The target is a DUF4145 domain-containing protein from Rhizobiaceae, possibly a single domain of the full protein. Its binding site is largely helical, with hydrophobic side chains lying among charged and polar ones.

Target sequence: MVNFETATYDELDEHAMQQLVMDNSAVSAILRGHLFVEGVIEQLVRRALPKPDAIMGKGNLNFDMKIDLARALDVLSDQHVSQFRAINRIRNRYAHDAGYQVTVAELNAFKFDWAESQNKAFEVSVARGPDEAARIATVFLCWEALSLIKTPIDTGSVG

The starting design, a helical minibinder of 63 residues: STEELIEELIEKASPKAREMISELYSKASEEGYDSLLILAVFIVNLGRHGEEEAAKEYYRRLQ

The predicted pose of the binder on its target:
């Protein structure tokens, strides 16, 4: 388990890439990606608040509430909000519908300004099936979320 | 070939990164991932780490 409070940017980046080789089901990819994105949102909120534990310390906020807080603090664009709500909706569907299988159309909600190589990788993954498409799209979403964290944790004095 | 480009990419990686990338390639191949998919993901990763010219070169050679 990677710790967002102590991991370096490079460690978080490597962790996101390693999700490619983990459990090859779509539900596993979505669950891991959802946790990673939530970790990034929490870090963005924590950096924007003078006393973040006052609101986050008891685990009272669900994923959507953390997005709302991040929006209120102006640390997420509308595009990122849309992408992160999409992974949250898909994760909730897996949690409440035993027969649910994610679709390529639903995974398209993870896209924003993908590079040509990203589009190519996704096309190849779609040909292999929805599990591969979910794994690839989720890695790309995690990388997009990680790009929102610019300050390396290894400065020490910030904690 | 696609596999040759992947091997080249692994060999040129830093010693620390080489082990992780090689392990990922081995596991992805065992699980039946298309080598083109693996290479495309590795090329995307190069671009994300500031190796944009290398990524463009690998992408061009991919075709």
């Amino acid at each position: 388990m990677v710790n967002f409070e102590t991991a370096t940017y490079d460690e978080l980046d490597e962790h996101a890439m390693q999700q490619l080789v983990m459990d090859n089901s779509a539900v596993s990819a979505i669950l891991r990606g959802h946790l990673f994105v939530e970790g990034v949102i929490e870090q963005l909120v924590r950096r924007a608040l003078p006393k973040p534990d006052a609101i986050m310390g008891k685990g009272n906020l669900n994923f959507d509430m953390k997005i709302d807080l991040a929006r209120a603090l102006d640390v997420l664009s509308d595009q990122h909000v849309s992408q992160f709500r999409a992974i949250n909706r898909i994760r909730n569907r897996y949690a409440h519908d035993a027969g649910y299988q994610v679709t390529v159309a639903e995974l398209n909600a993870f896209k924003f300004d993908w590079a040509e190589s990203q589009n190519k990788a996704f096309e190849v993954s779609v040909a292999r099936g929805p599990d591969e498409a979910a794994r690839i799209a989720t890695v790309f979403l995690c990388w997009e979320a990680l790009s929102l964290i610019k300050t390396p944790i290894d400065t020490g004095s910030v904690g | 070939s696609t596999e040759e480009l992947i091997e080249e990419l692994i060999e040129k990686a830093s010693p620390k990164a080489r082990e992780m990338i090689s392990e990922l390639y081995s596991k992805a191949s065992e699980e039946g991932y298309d080598s083109l998919l693996i290479l495309a993901v590795f090329i995307v990763n190069l671009g994300r780490h500031g190796e944009e010219e290398a990524a463009k070169e690998y992408y061009r050679r991919l075709q």

Every gain, loss or lack of change in binding described here is a computed estimate, as is every structure, and none is a measurement. Each variant is built on the current lead and compared with it, beginning with the starting design.

## Variant 1: G47E/H49R/Y59H

In the binder's helix 3, G47 has no steady target contact and H49 hydrogen-bonds to target D13, while Y59 in helix 4 rests against target E116 and S117. What happens when all three change?

The combination is predicted to diminish binding and is dropped. It has no reliable bound structure, and the loss cannot be assigned to any one substitution.

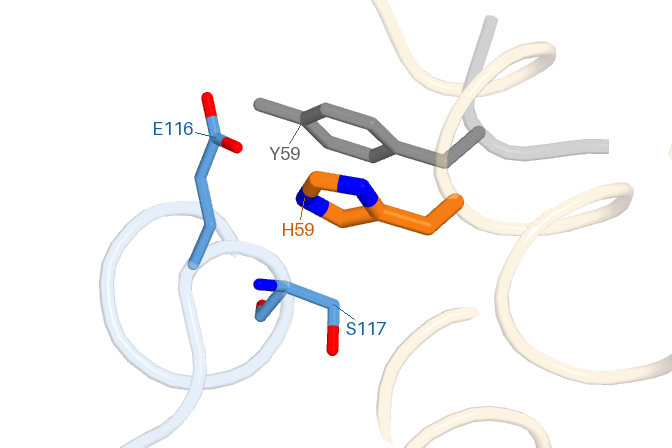
Y59H beside target E116 and S117, with the old side chain gray, the new one orange and target residues blue. Throughout, dashed lines are the polar contacts of just the one model drawn; some don't hold up in repeat predictions, and the text doesn't count them.

## Variant 2: V44H

V44 in helix 3 nestles against target S117, Q118, F140 and W143. How does histidine fare there?

V44H is predicted to diminish binding, so valine stays. The new contacts are uncertain, but a larger, polar ring plausibly fits this partly aromatic pocket poorly.

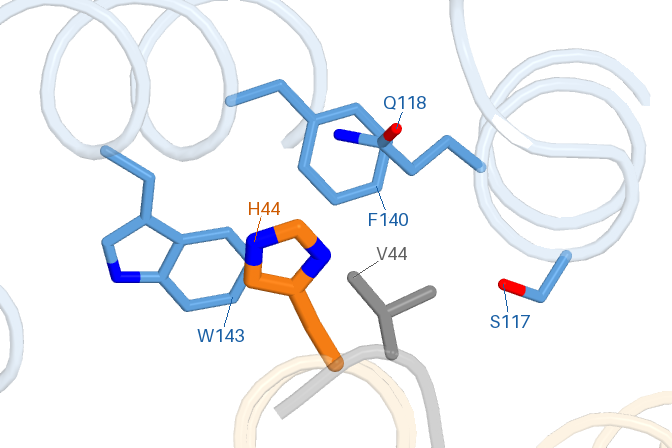
V44H among target S117, Q118, F140 and W143.

## Variant 3: E31K

E31 in helix 2 forms a salt bridge with target R135. What does reversing its charge do?

The reversal is predicted to diminish binding, and the starting design remains the current lead. No dependable complex emerges, though the likely cost is a salt bridge lost without compensation in this background.

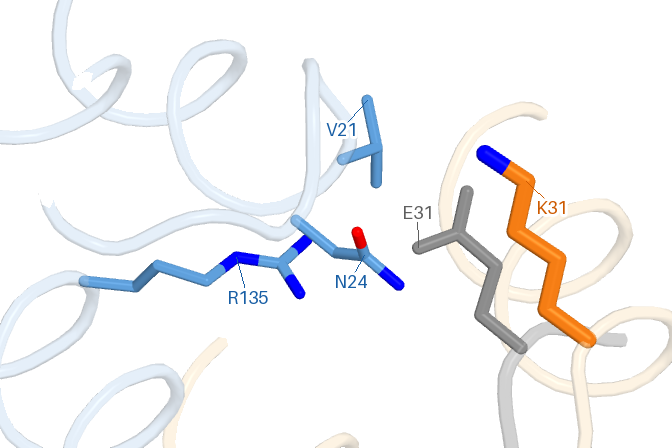
E31K laid onto the earlier design's pose, near target V21, N24 and R135.

## Variant 4: E31K/L36E/Y59H

E31 pairs with target R135, L36 in helix 3 touches target V124, and Y59 meets target E116 and S117. How do these substitutions behave together?

They are predicted to boost binding greatly, and all three enter the current lead. K31 touches target V21 and hydrogen-bonds to its backbone. E36 keeps the V124 contact and adds salt bridges to target K120 and R128, while H59 lies against E116 and K120. Elsewhere, binder Y33 shifts from target L20 to V21, and binder L62 reaches K120.

An acid between basic residues is an attractive explanation, but L36E is not tested alone, so the credit belongs to the set. E31K, unfavorable by itself, can evidently be part of a favorable combination.

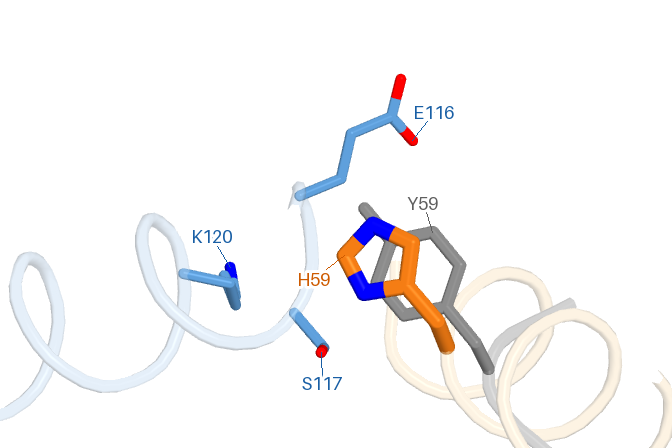
Y59H with target E116, S117 and K120.

## Variant 5: M20Y/L24T/L37W

In helix 2, M20 touches target E14, and L24 covers target M17, Q18 and V21. L37 in helix 3 sits against target V124, S125 and I136. What follows from reshaping these hydrophobic side chains?

A large loss of binding is predicted, and the variant is set aside. It cannot be placed on the target with confidence. The aromatic rings may crowd the interface, or threonine may cover too little of it.

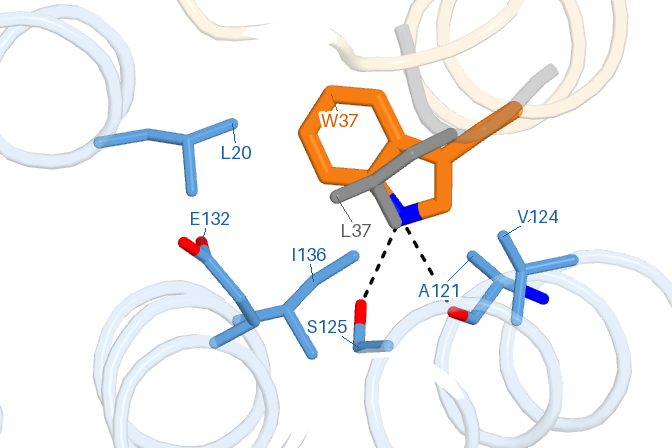
L37W amid target L20, A121, V124, S125, E132 and I136.

## Variant 6: D34E

D34, in the loop between helices 2 and 3, lies against target R128 and forms a salt bridge with it. Does an extra methylene matter?

It is predicted to diminish binding sharply, so aspartate stays. The bound geometry is unresolved, but because the charge is unchanged, the shorter side chain probably suits the loop or the spacing to R128.

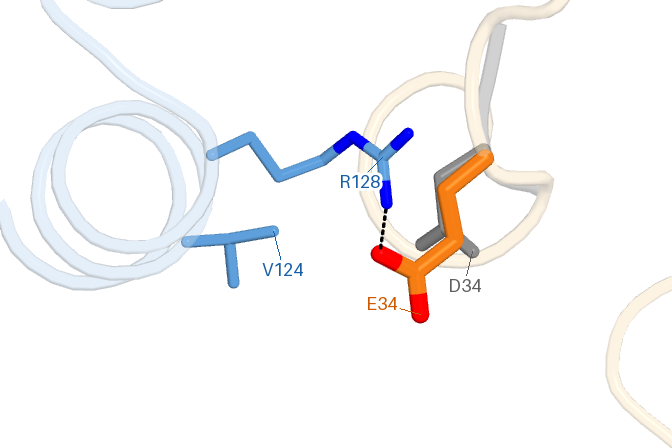
D34E near target V124 and R128.

## Variant 7: K16R/D34E/H49R

K16 in helix 2 has no persistent target partner, D34 pairs with target R128, and H49 hydrogen-bonds to target D13. What do longer side chains at these positions bring?

This set is also predicted to diminish binding sharply and is discarded, with no trustworthy complex to inspect. D34E could account for the loss, which leaves the arginines' effects unknown.

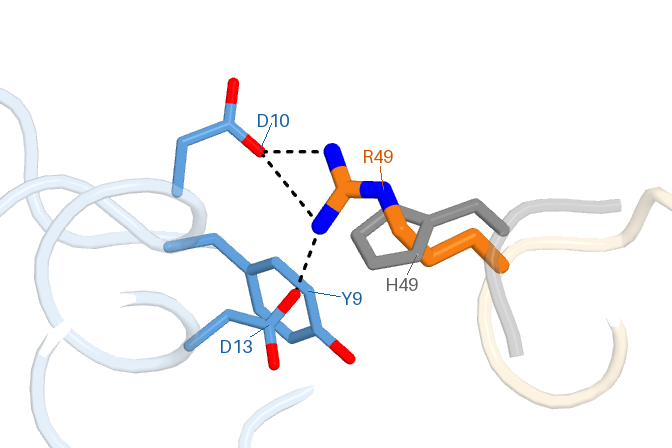
H49R near target Y9, D10 and D13.

## Variant 8: E36Q

E36 bridges target K120 and R128 while touching V124. How does a neutral amide of similar size compare?

Glutamine is predicted to diminish binding, and E36 is retained. Q36 holds no steady target contact, suggesting that negative charge is what draws this side chain to the basic patch.

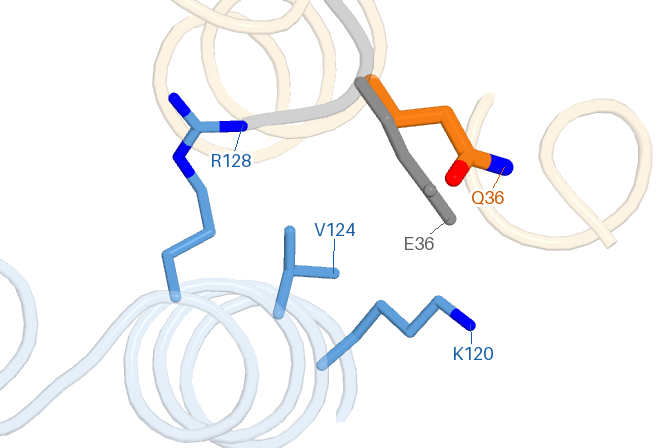
E36Q with target K120, V124 and R128.

## Variant 9: N45Y

N45 in helix 3 touches target M17. What does an aromatic ring do here?

N45Y is predicted to boost binding and joins the current lead. Y45 contacts both M17 and target W143, probably covering nonpolar surface that asparagine cannot reach. Binder R48 also gains hydrogen bonds to target Y9 and the W143 backbone, as does binder Y33 to the backbone of target V21.

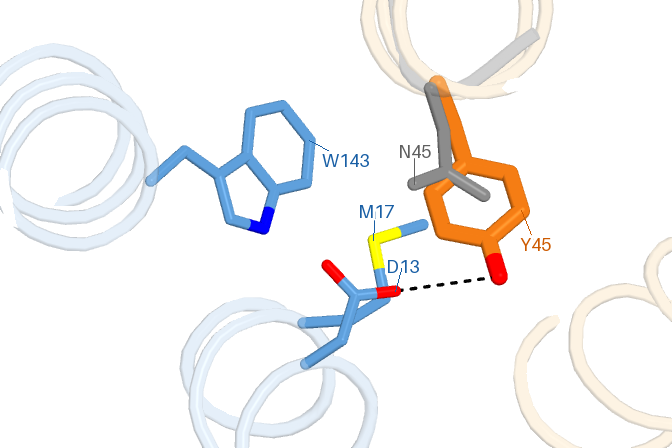
N45Y beside target D13, M17 and W143.

## Variant 10: L24Y

L24 rests on target M17, Q18 and V21. How does tyrosine fare at this position?

Here it is predicted to diminish binding greatly, so leucine stays. Y24 keeps M17 and V21 but trades Q18 for target L20. The contacts alone do not explain so large a loss, though the bulkier ring may sit less comfortably.

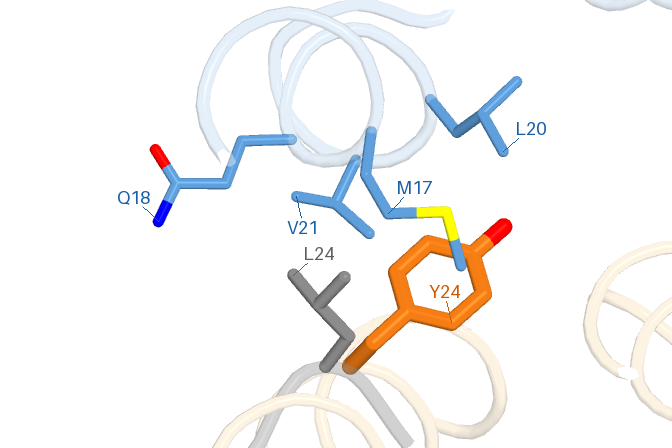
L24Y against target M17, Q18, L20 and V21.

## Variant 11: Q63L

Q63, at the binder's C-terminus, only grazes target K120. What comes of making it hydrophobic?

The prediction is greatly diminished binding, and the substitution is dropped. L63 still only brushes K120. Farther away, binder E36 loses its salt bridge to target R128, while binder Y33 gains a hydrogen bond to target R135. The lost bridge may contribute, but nothing local explains the result.

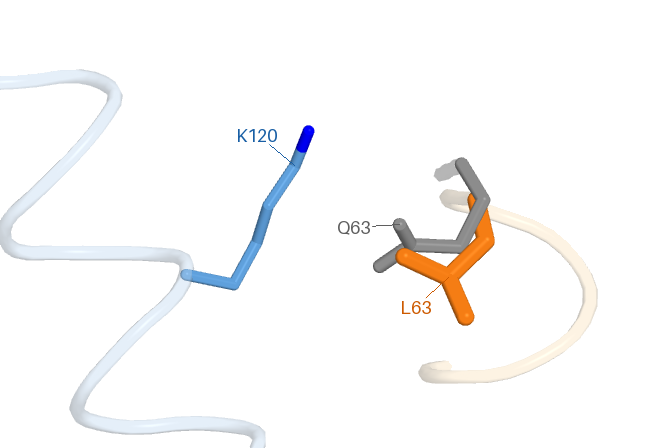
Q63L near target K120.

## Variant 12: H59F

H59 lies against target E116 and K120. What if its ring becomes nonpolar?

Phenylalanine is predicted to diminish binding steeply, so histidine remains. F59 keeps those contacts and adds target S117, but binder E36 gains a salt bridge to K120 and loses the one to R128. Binder Y33 also loses hydrogen bonds to target N24 and the V21 backbone. Histidine may suit the charged neighbors better, or the distant shifts may carry the cost.

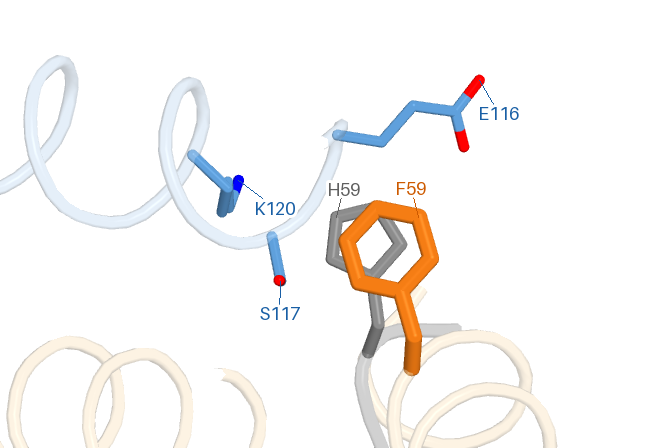
H59F with target E116, S117 and K120.

## Variant 13: V44L

V44 occupies the pocket formed by target S117, Q118, F140 and W143. How does a larger side chain behave if it stays hydrophobic?

V44L is predicted to diminish binding greatly and is not kept. Its placement is uncertain, but the losses with both leucine and histidine suggest that the pocket limits size or favors valine's branched shape.

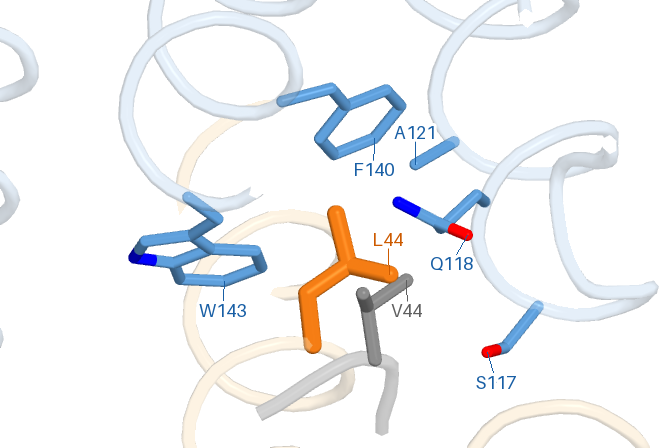
V44L among target S117, Q118, A121, F140 and W143.

## Variant 14: G47E

G47 in helix 3 makes no lasting contact with the target. What does glutamate do as a single substitution?

It is predicted to boost binding and becomes part of the current lead. E47 hydrogen-bonds to target S117, although binder K31 loses its packing against target V21 and binder Y33 its hydrogen bond to target N24. The new bond may help, as may replacing a flexible glycine within a helix. In variant 1, the accompanying substitutions or the different background presumably obscure this benefit.

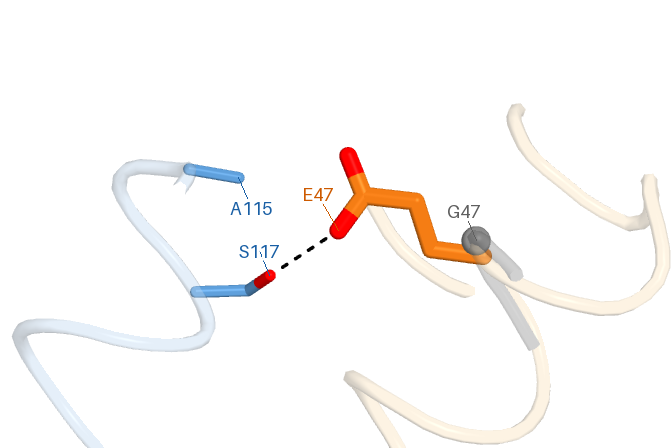
G47E near target A115 and S117.

## Variant 15: L24Y

With E47 in place, L24 still meets target M17, Q18 and V21. How does tyrosine fare in this background?

Once more it is predicted to diminish binding, and leucine is kept. Y24 again exchanges Q18 for L20. Binder K31 and Y33 regain the interactions just lost, which apparently does not offset a poorer fit at position 24.

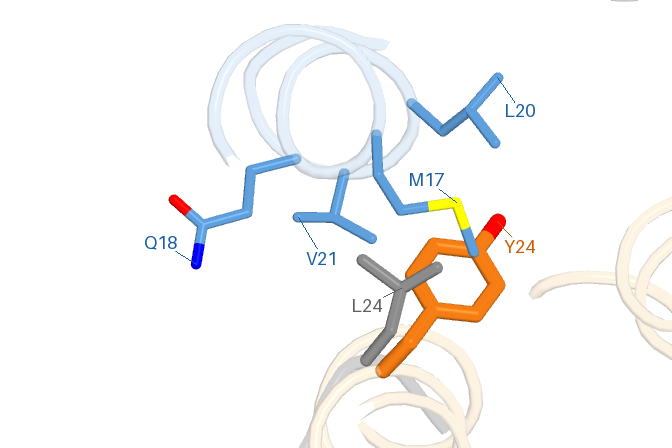
L24Y with target M17, Q18, L20 and V21.

## Variant 16: L24Y/Y33R/Q63N

L24 contacts target M17, Q18 and V21. The loop residue Y33 touches target V21 and R135 and hydrogen-bonds to the V21 backbone, while Q63 skims target K120. What is the net effect of replacing all three?

The trio is predicted to diminish binding, leaving the current lead unchanged. Y24 hydrogen-bonds to Q18, N63 to K120, and R33 to target N24 and the backbones of L20 and M22. However, R33 also brings a positive charge close to R135. That repulsion, or the tyrosine already disfavored at position 24, may outweigh the new bonds.

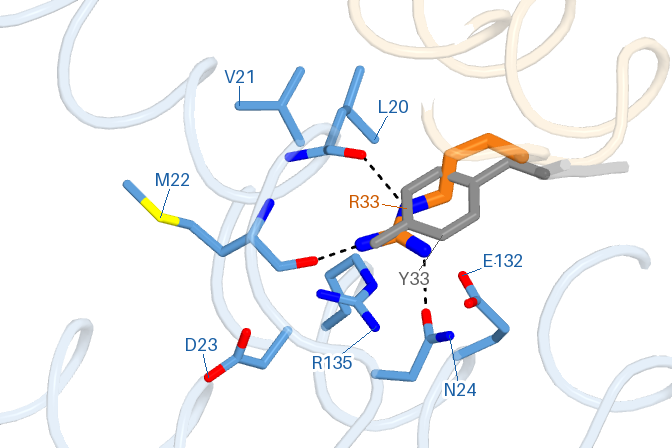
Y33R near target L20, V21, M22, N24 and R135.

## What the target favors

The best design overall is variant 14, which carries E31K/L36E/N45Y/G47E/Y59H and is predicted to bind far better than the starting design.

Final sequence: STEELIEELIEKASPKAREMISELYSKASEKGYDSELILAVFIVYLERHGEEEAAKEYHRRLQ

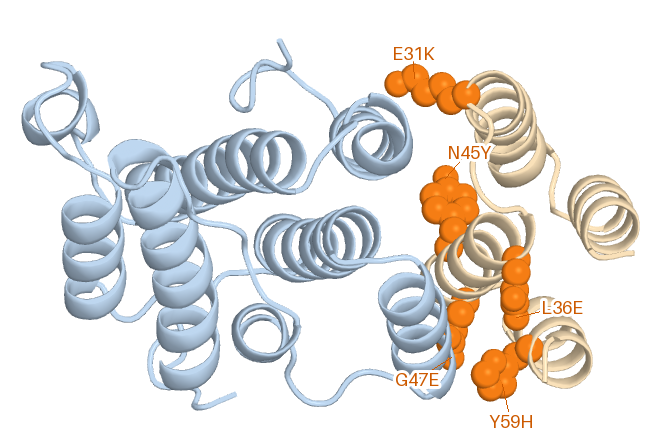
The final complex, with the target pale blue, the binder pale orange and side chains that differ from the start as orange spheres.

The predictions favor a closely fitted hydrophobic center: binder L24 on target M17 and V21, L37 on target V124 and I136, a compact V44 against target F140 and W143, and an aromatic Y45 spanning target M17 and W143.

Around that center, they favor matched polar groups. Binder D34 and E36 supply negative charge to target R128, E47 hydrogen-bonds to target S117, and R48 and H49 engage target D13. Binder K31 and Y33 bond to the backbone of target V21, and H59 offers a polar ring to target E116 and K120.

The predictions disfavor enlarging V44, placing tyrosine at position 24, lengthening D34, neutralizing E36, and introducing phenylalanine at 59 or leucine at 63. Added bulk or extra hydrogen bonds appear to help only where shape and charge also suit the neighboring target surface.